A binder for beta-galactosidase-1-like protein 2 faced a mixed chemical problem: the site combined strands and loops, with aromatic and aliphatic side chains lying among polar and charged ones. Covering such a surface means burying hydrocarbon without stranding polar groups. Every structure and binding effect described here was a computational prediction, not a measurement.

The target sequence: MTSHWFLIPHRKLPRFPDSWKVVTSHVQGPAFFLSHLRAGDPPQGTFIKIKGWRKGVIFINGQTLGRYWNIGPQETLYVPAVWLHPGINEIVMFEELKGGIRIYFSREAKLGF

The starting minibinder, 63 residues long: MRAITRARLDALLDSILKPIRKKPYVAYDDDGNEVYVYVINGDDEDANALAQLFKAILDEDEE

The two are predicted to dock like this:
Amino acid sequence: MTSHWFLIPHRKLPRFPDSWKVVTSHVQGPAFFLSHLRAGDPPQGTFIKIKGWRKGVIFINGQTLGRYWNIGPQETLYVPAVWLHPGINEIVMFEELKGGIRIYFSREAKLGF
Amino acid sequence: MRAITRARLDALLDSILKPIRKKPYVAYDDDGNEVYVYVINGDDEDANALAQLFKAILDEDEE
Repeated sequence: MTSHWFLIPHRKLPRFPDSWKVVTSHVQGPAFFLSHLRAGDPPQGTFIKIKGWRKGVIFINGQTLGRYWNIGPQETLYVPAVWLHPGINEIVMFEELKGGIRIYFSREAKLGF
Repeated sequence: MRAITRARLDALLDSILKPIRKKPYVAYDDDGNEVYVYVINGDDEDANALAQLFKAILDEDEE
């Protein structure tokens, strides 16, 4: 359990990547956003919710999942189970316009109409 | 997205972000879920150049 890993930012402590900052507000793109998804064993497919994100590309574990655009009918993109491994999976969003604050997942596809 | 565009983006992402991925960069809640989203922008010259390259590649794909 590590909910307090931000306690003291001294030298020699584990660090965020030199280039990464925690997102606390909507960031102007183009920019890369990093998050993670814990999957079970075996992994189950899930949907990434794009609400709060505008236009860009999603990568799962270094592979392009697909493009998203908030004016389209879809509110989610499907992540097949075979793209995931048990444990921590890397999610990268390349946002062209203005980024979201959190990445959410759900069991069900949703359309924005 | 065209297959050639996907392959270019995947290769660039892997080569540029590979060192960063090897570090434990995340905070997790008590259930193991990611509690933060992180962004590369601003003062990171390489990250900004990569973002512009990715956008140019996407624009060429003529979405």

Each variant was built on the current lead, initially the starting design, and its substitutions were kept only if it took the lead.

In V26→N/D31→Y/V37→Y/Y38→H, V26 and D31 had no steady partners, V37 lay against target V23 and F33, and Y38 against W20. Predicted binding improved, and this variant became the lead. The pose shifted: Y37 took over the backbone hydrogen bond to target L34, H38 met V23 and F33, and binder Y36 moved into V37's former place. The gain could not be assigned to one substitution.

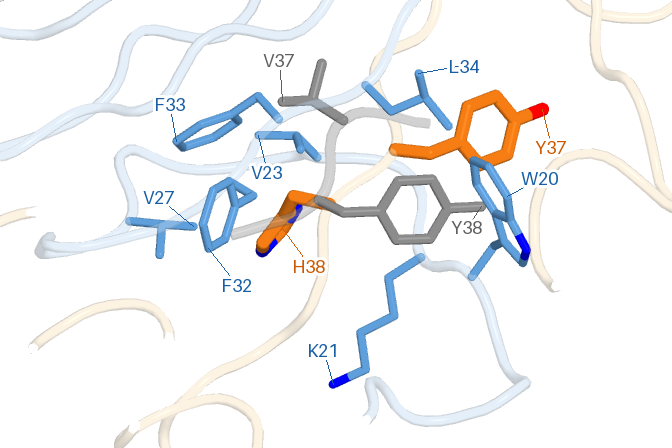
Y38→H and V37→Y near target W20, V23, F33 and L34, with old side chains gray, new ones orange and target residues blue. Only one of the repeated predictions is pictured each time, with dashes for its possible hydrogen bonds; the description keeps to bonds found in a majority of the models.

Y36→E/V39→Q/N41→E/K55→D altered Y36 and V39, which touched target V23 and F16 respectively, N41, which grazed P30, and K55, which paired with E96. The predicted outcome was a greatly destabilized complex. No reliable pose emerged; plausibly, polar groups suited the nonpolar contacts poorly and D55 repelled target E96.

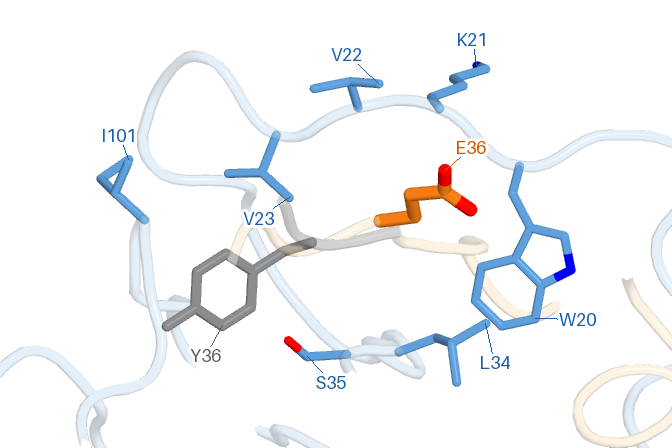
Y36→E near target V23, S35 and I101.

Before R6→Q/I16→V/A51→M/E62→V, R6 hydrogen-bonded to target T64, I16 touched F16, A51 touched P30, and E62 paired with R67. Introduced together, these substitutions impaired predicted binding. M51 reached target F32 and F94, but losing the hydrogen bond and salt bridge may have outweighed that.

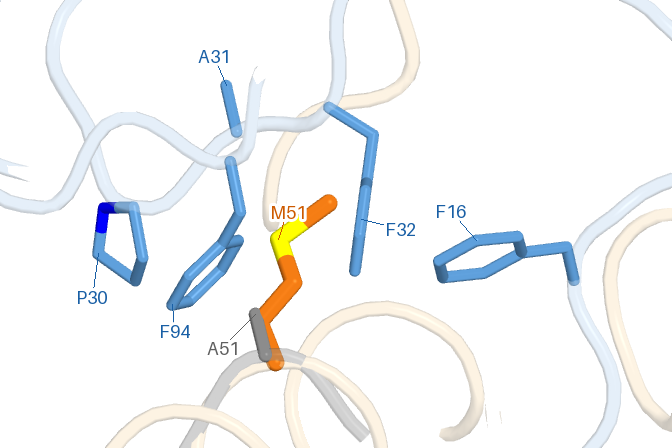
A51→M near target P30, F32 and F94.

D14→R/E34→P/Y37→L/F54→M changed the unengaged D14, E34 at the edge of target R102, Y37 on W20, and F54 on F32, F59 and F94. In a word, the prediction was better, and by a wide margin, making this the current lead. In a shifted pose, L37 settled among target V23, F33, W53, I101 and I103, P34 met H36, and M54 kept its aromatic neighbors. Leucine's fit in that hydrophobic pocket probably contributed.

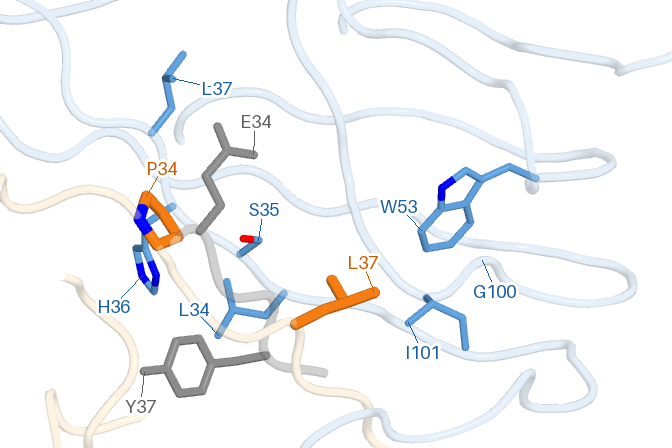
Y37→L and E34→P near target H36, W53 and I101, with the old binder laid onto the new pose.

In K23→R/A51→V/Q52→M/L58→F, K23 and Q52 had little contact, A51 touched target P30 and F32, and L58 touched V57, R67, F94 and E96. The set made predicted binding much weaker. F58 kept most partners, but binder M1 left target T64 and R67, suggesting that the ring displaced its surroundings.

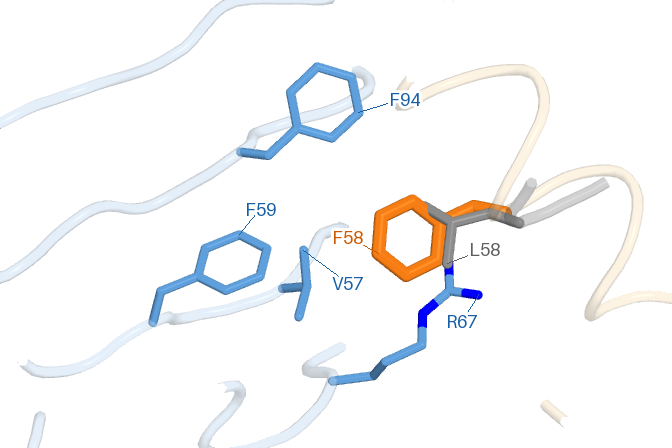
L58→F near target V57, R67 and F94, with the old binder laid onto the new pose.

M1→K/Y28→L/G32→Q/D43→E replaced M1 on target T64 and R67, Y28 on H36 and I88, G32 near R38, and D43, paired with K21. With these included, the binder was expected to fall far short of the current lead. E43 preserved the salt bridge, but the other new residues found no steady partners, so lost packing was a likely cause.

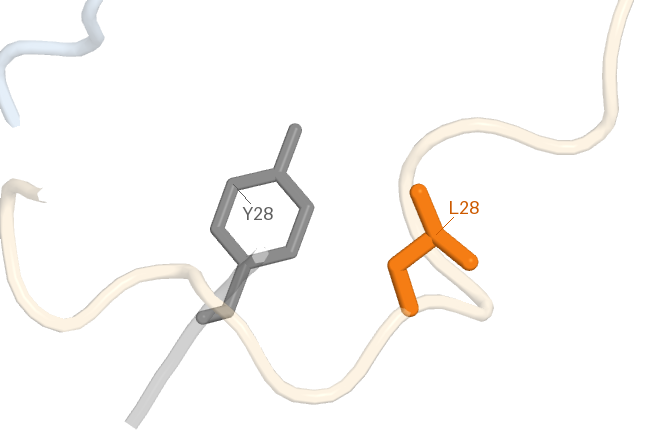
Y28→L, with the old binder laid onto the new pose and no target residue close enough to draw.

I20→T/A51→D/L58→F/E62→P involved I20 on target W20, A51 on P30 and F32, L58 on V57 and F94, and E62, paired with R67. Predicted binding suffered severely, and no dependable pose remained. A carboxylate facing hydrocarbon and a proline in a helix were both plausible liabilities.

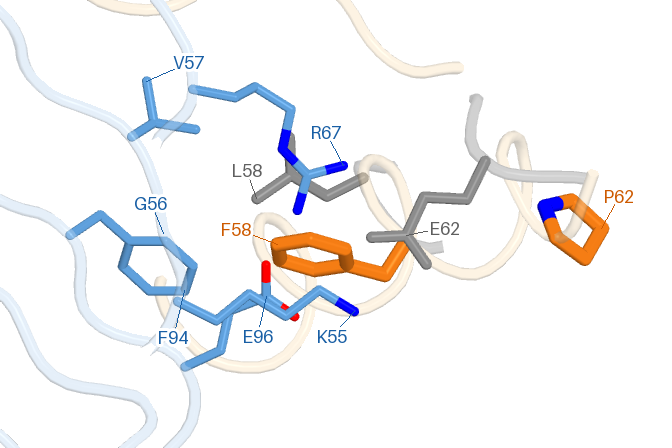
L58→F and E62→P near target V57, R67 and F94, with the variant laid onto the earlier pose.

Before G32→W/H38→N/K55→M/L58→I, G32 skirted target R38, H38 touched W20, K21 and V22 and bonded to L34's backbone, and K55 and L58 shared F94. The modelled complex was strongly destabilized. N38 only brushed the target, losing the backbone bond, and I58 lost target R67. Weakened strand pairing may have been responsible.

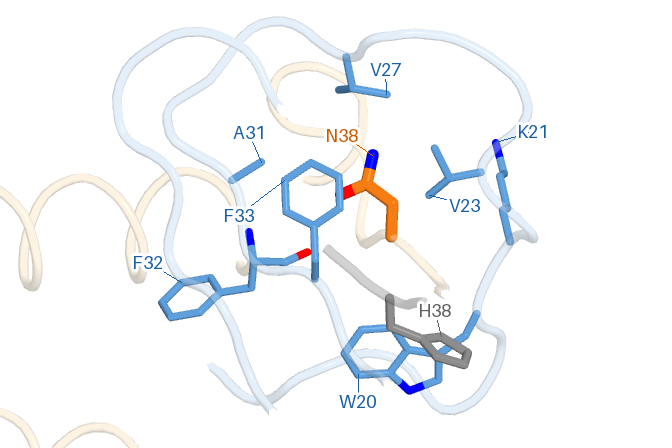
H38→N near target W20, K21 and F33.

D10→N/A47→D/A51→L changed D10, hydrogen-bonded to target T64, and two alanines near F32. In this binder, they sharply impaired predicted binding. N10 kept the hydrogen bonds and L51 reached target F94, so contacts explained little, although D47 against target F16 may have paid to shed water.

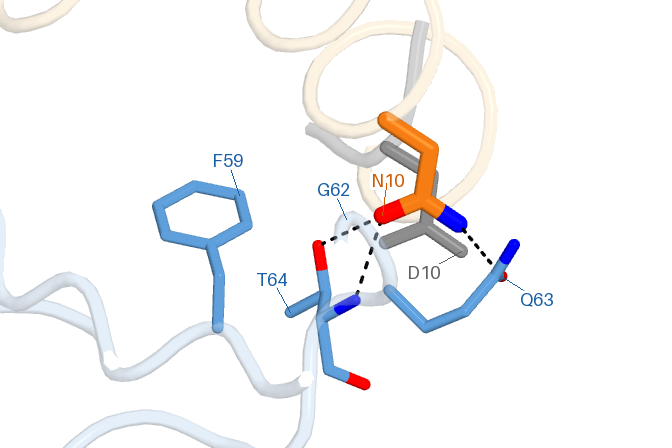
D10→N near target Q63 and T64.

In D10→R/I20→V/K55→Y, the old residues touched target T64, W20 and F94, respectively. The computed verdict was far worse. Without a credible pose, the cause remained unclear, though arginine could not accept hydrogen bonds as aspartate could.

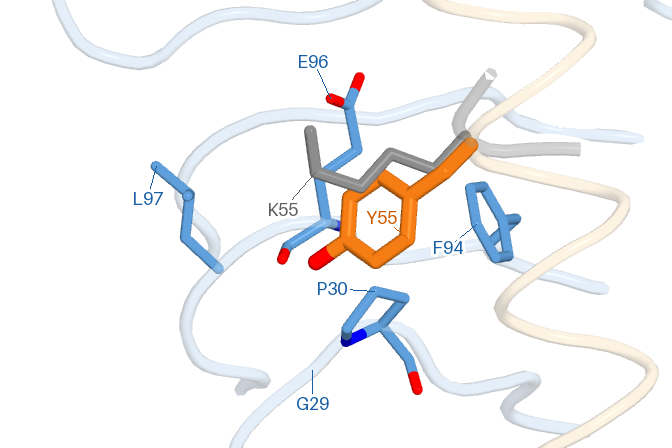
K55→Y near target P30, F94 and E96, with the variant laid onto the earlier pose.

L17→V/I20→M/Y28→G/I40→V replaced L17 on target V92, I20 on W20, Y28 on H36 and I88, and I40 on W20 and F32. This made predicted binding far weaker. V40 kept its backbone bond to target F32, but M20 and G28 lost their packing, which probably mattered more.

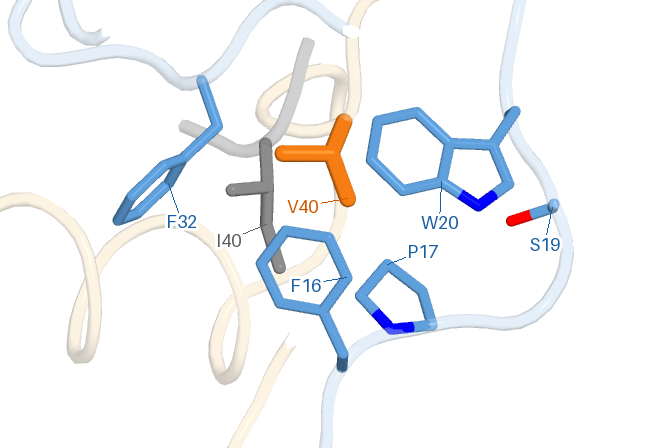
I40→V near target F16, W20 and F32.

Before L13→F/L37→K/A47→S, L13 touched target F32 and F59, L37 filled its pocket, and A47 grazed F32. Carrying these substitutions, the binder was predicted to trail the current lead badly. F13 lost target F32, and K37 left the pocket and its backbone bond to V23, consistent with the cost of burying a charge.

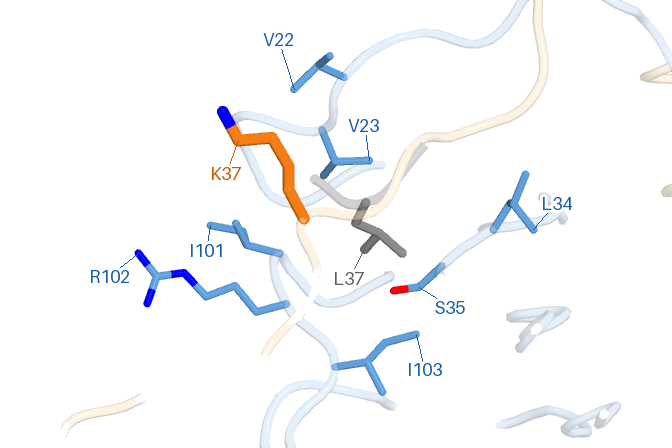
L37→K near target V22, V23 and L34.

R6→E/I20→V/L37→A altered R6, hydrogen-bonded to the backbone of target T64 and L65, I20 on W20, and L37 in its pocket. Again, predicted binding suffered heavily. E6 lost those bonds, while A37 kept its backbone pairing but no longer reached target W53 or I101. V20 gained contacts, yet an underfilled pocket may have cost more.

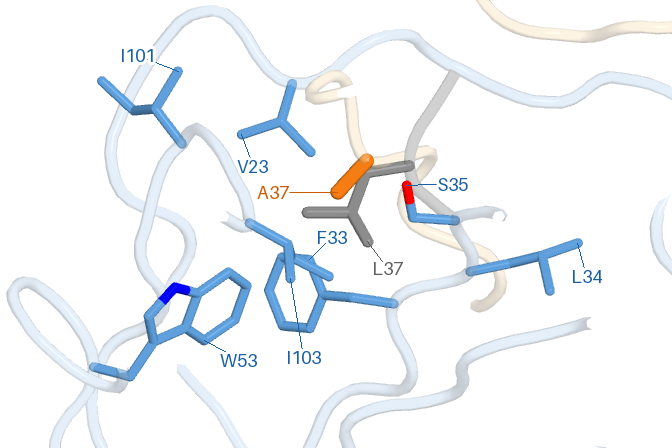
L37→A near target F33, W53 and I103.

D10→E/A47→V/A51→M lengthened D10, bonded to target T64, and the alanines near P30 and F32. The predicted outcome was a more stable complex, and this became the current lead. E10 retained the hydrogen bonds and reached target F59, V47 met F16 and P17, and M51 added A31 and F94. Fuller nonpolar coverage was a likely reason, although M51 had also appeared in a losing variant.

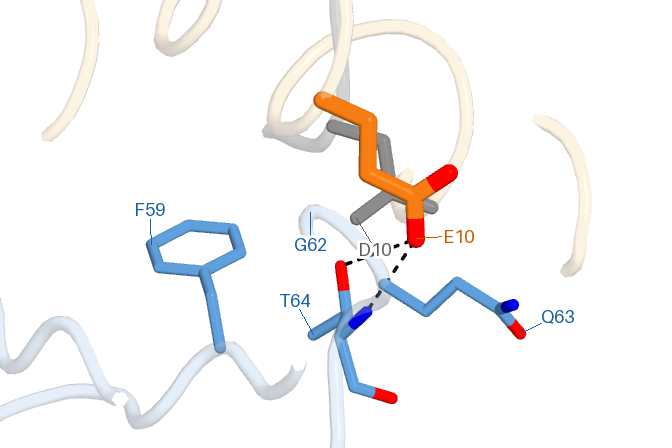
D10→E near target F59, Q63 and T64.

In N33→Q/E45→N/M51→A/L58→A, N33 bonded to target F105, E45 paired with K12, and M51 and L58 shared F94. Once introduced, these changes greatly impaired predicted binding and left no trustworthy pose. The two alanines probably stripped too much hydrocarbon from the second helix.

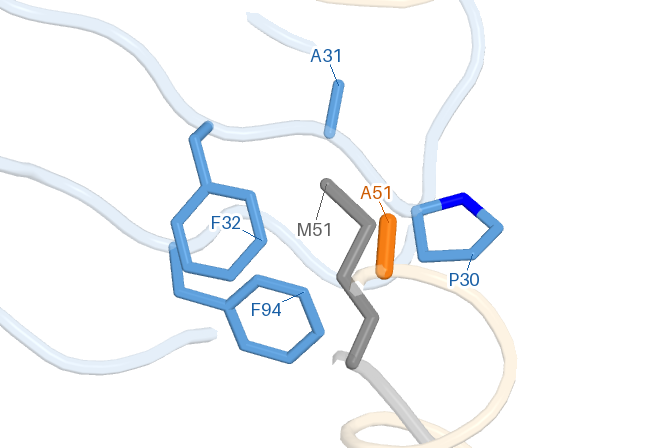
M51→A near target P30, F32 and F94.

E10→N/Y28→K/V35→I replaced E10 on target F59 and T64, Y28 on R38 and I88, and V35 near R102. The prediction, in brief, was much worse. N10 still bonded to target T64 but lost F59, and K28 and I35 had no steady partners. Hydrogen bonds apparently did not compensate for lost packing.

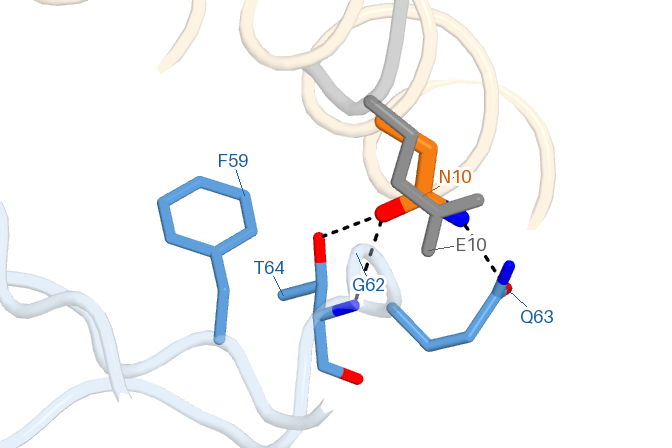
E10→N near target F59, Q63 and T64.

Before L50→S/M54→I/E62→Y, L50 touched target F16, M54 touched F32, F59 and F94, and E62 paired with R67. These substitutions made predicted binding weaker. S50 and Y62 disengaged and the branched I54 missed target F59; any of these losses could have contributed.

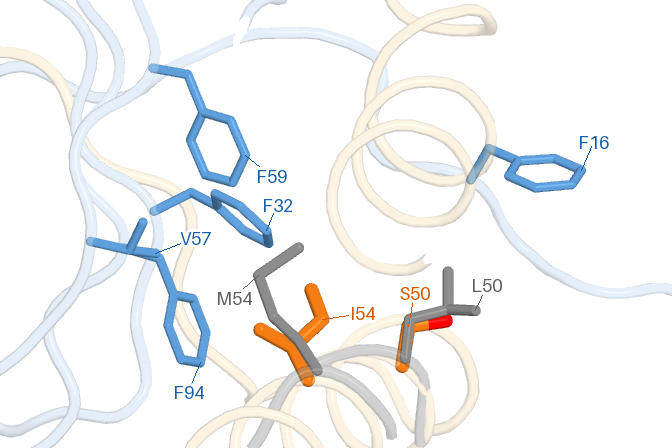
M54→I and L50→S near target F16, F59 and F94.

The best design overall, predicted to bind far better than the start, accumulated V26→N/D31→Y/V37→Y/Y38→H, then D14→R/E34→P/Y37→L/F54→M, then D10→E/A47→V/A51→M.

Its sequence: MRAITRARLEALLRSILKPIRKKPYNAYDDYGNPVYLHVINGDDEDVNALMQLMKAILDEDEE

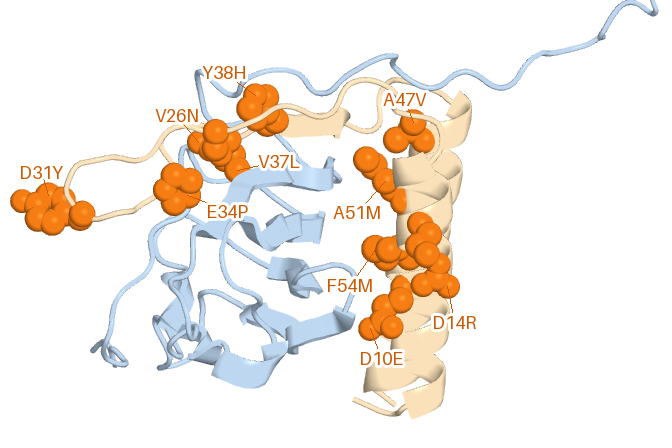
The whole final complex, with the target pale blue, the binder pale orange and side chains that differ from the start as orange spheres.

The predictions favored a binder that paired its backbone at positions 37 to 40 with target V23, L34, K21 and F32, and placed leucine at 37 in the pocket around target F33 and W53. They favored nonpolar helical side chains: L13, M51, M54 and L58 over target F32, F59 and F94, with V47 and L50 on F16. Around this core, they preferred binder I20 and H38 on target W20, Y28 on I88, R6 and an acidic residue at 10 bonding to T64, and E62 opposite R67.

They disfavored charge or truncation at binder position 37, acids at 47 and 51, and every replacement tried for I20, Y28 and L58. Because substitutions always came in groups, each of these preferences remained an inference.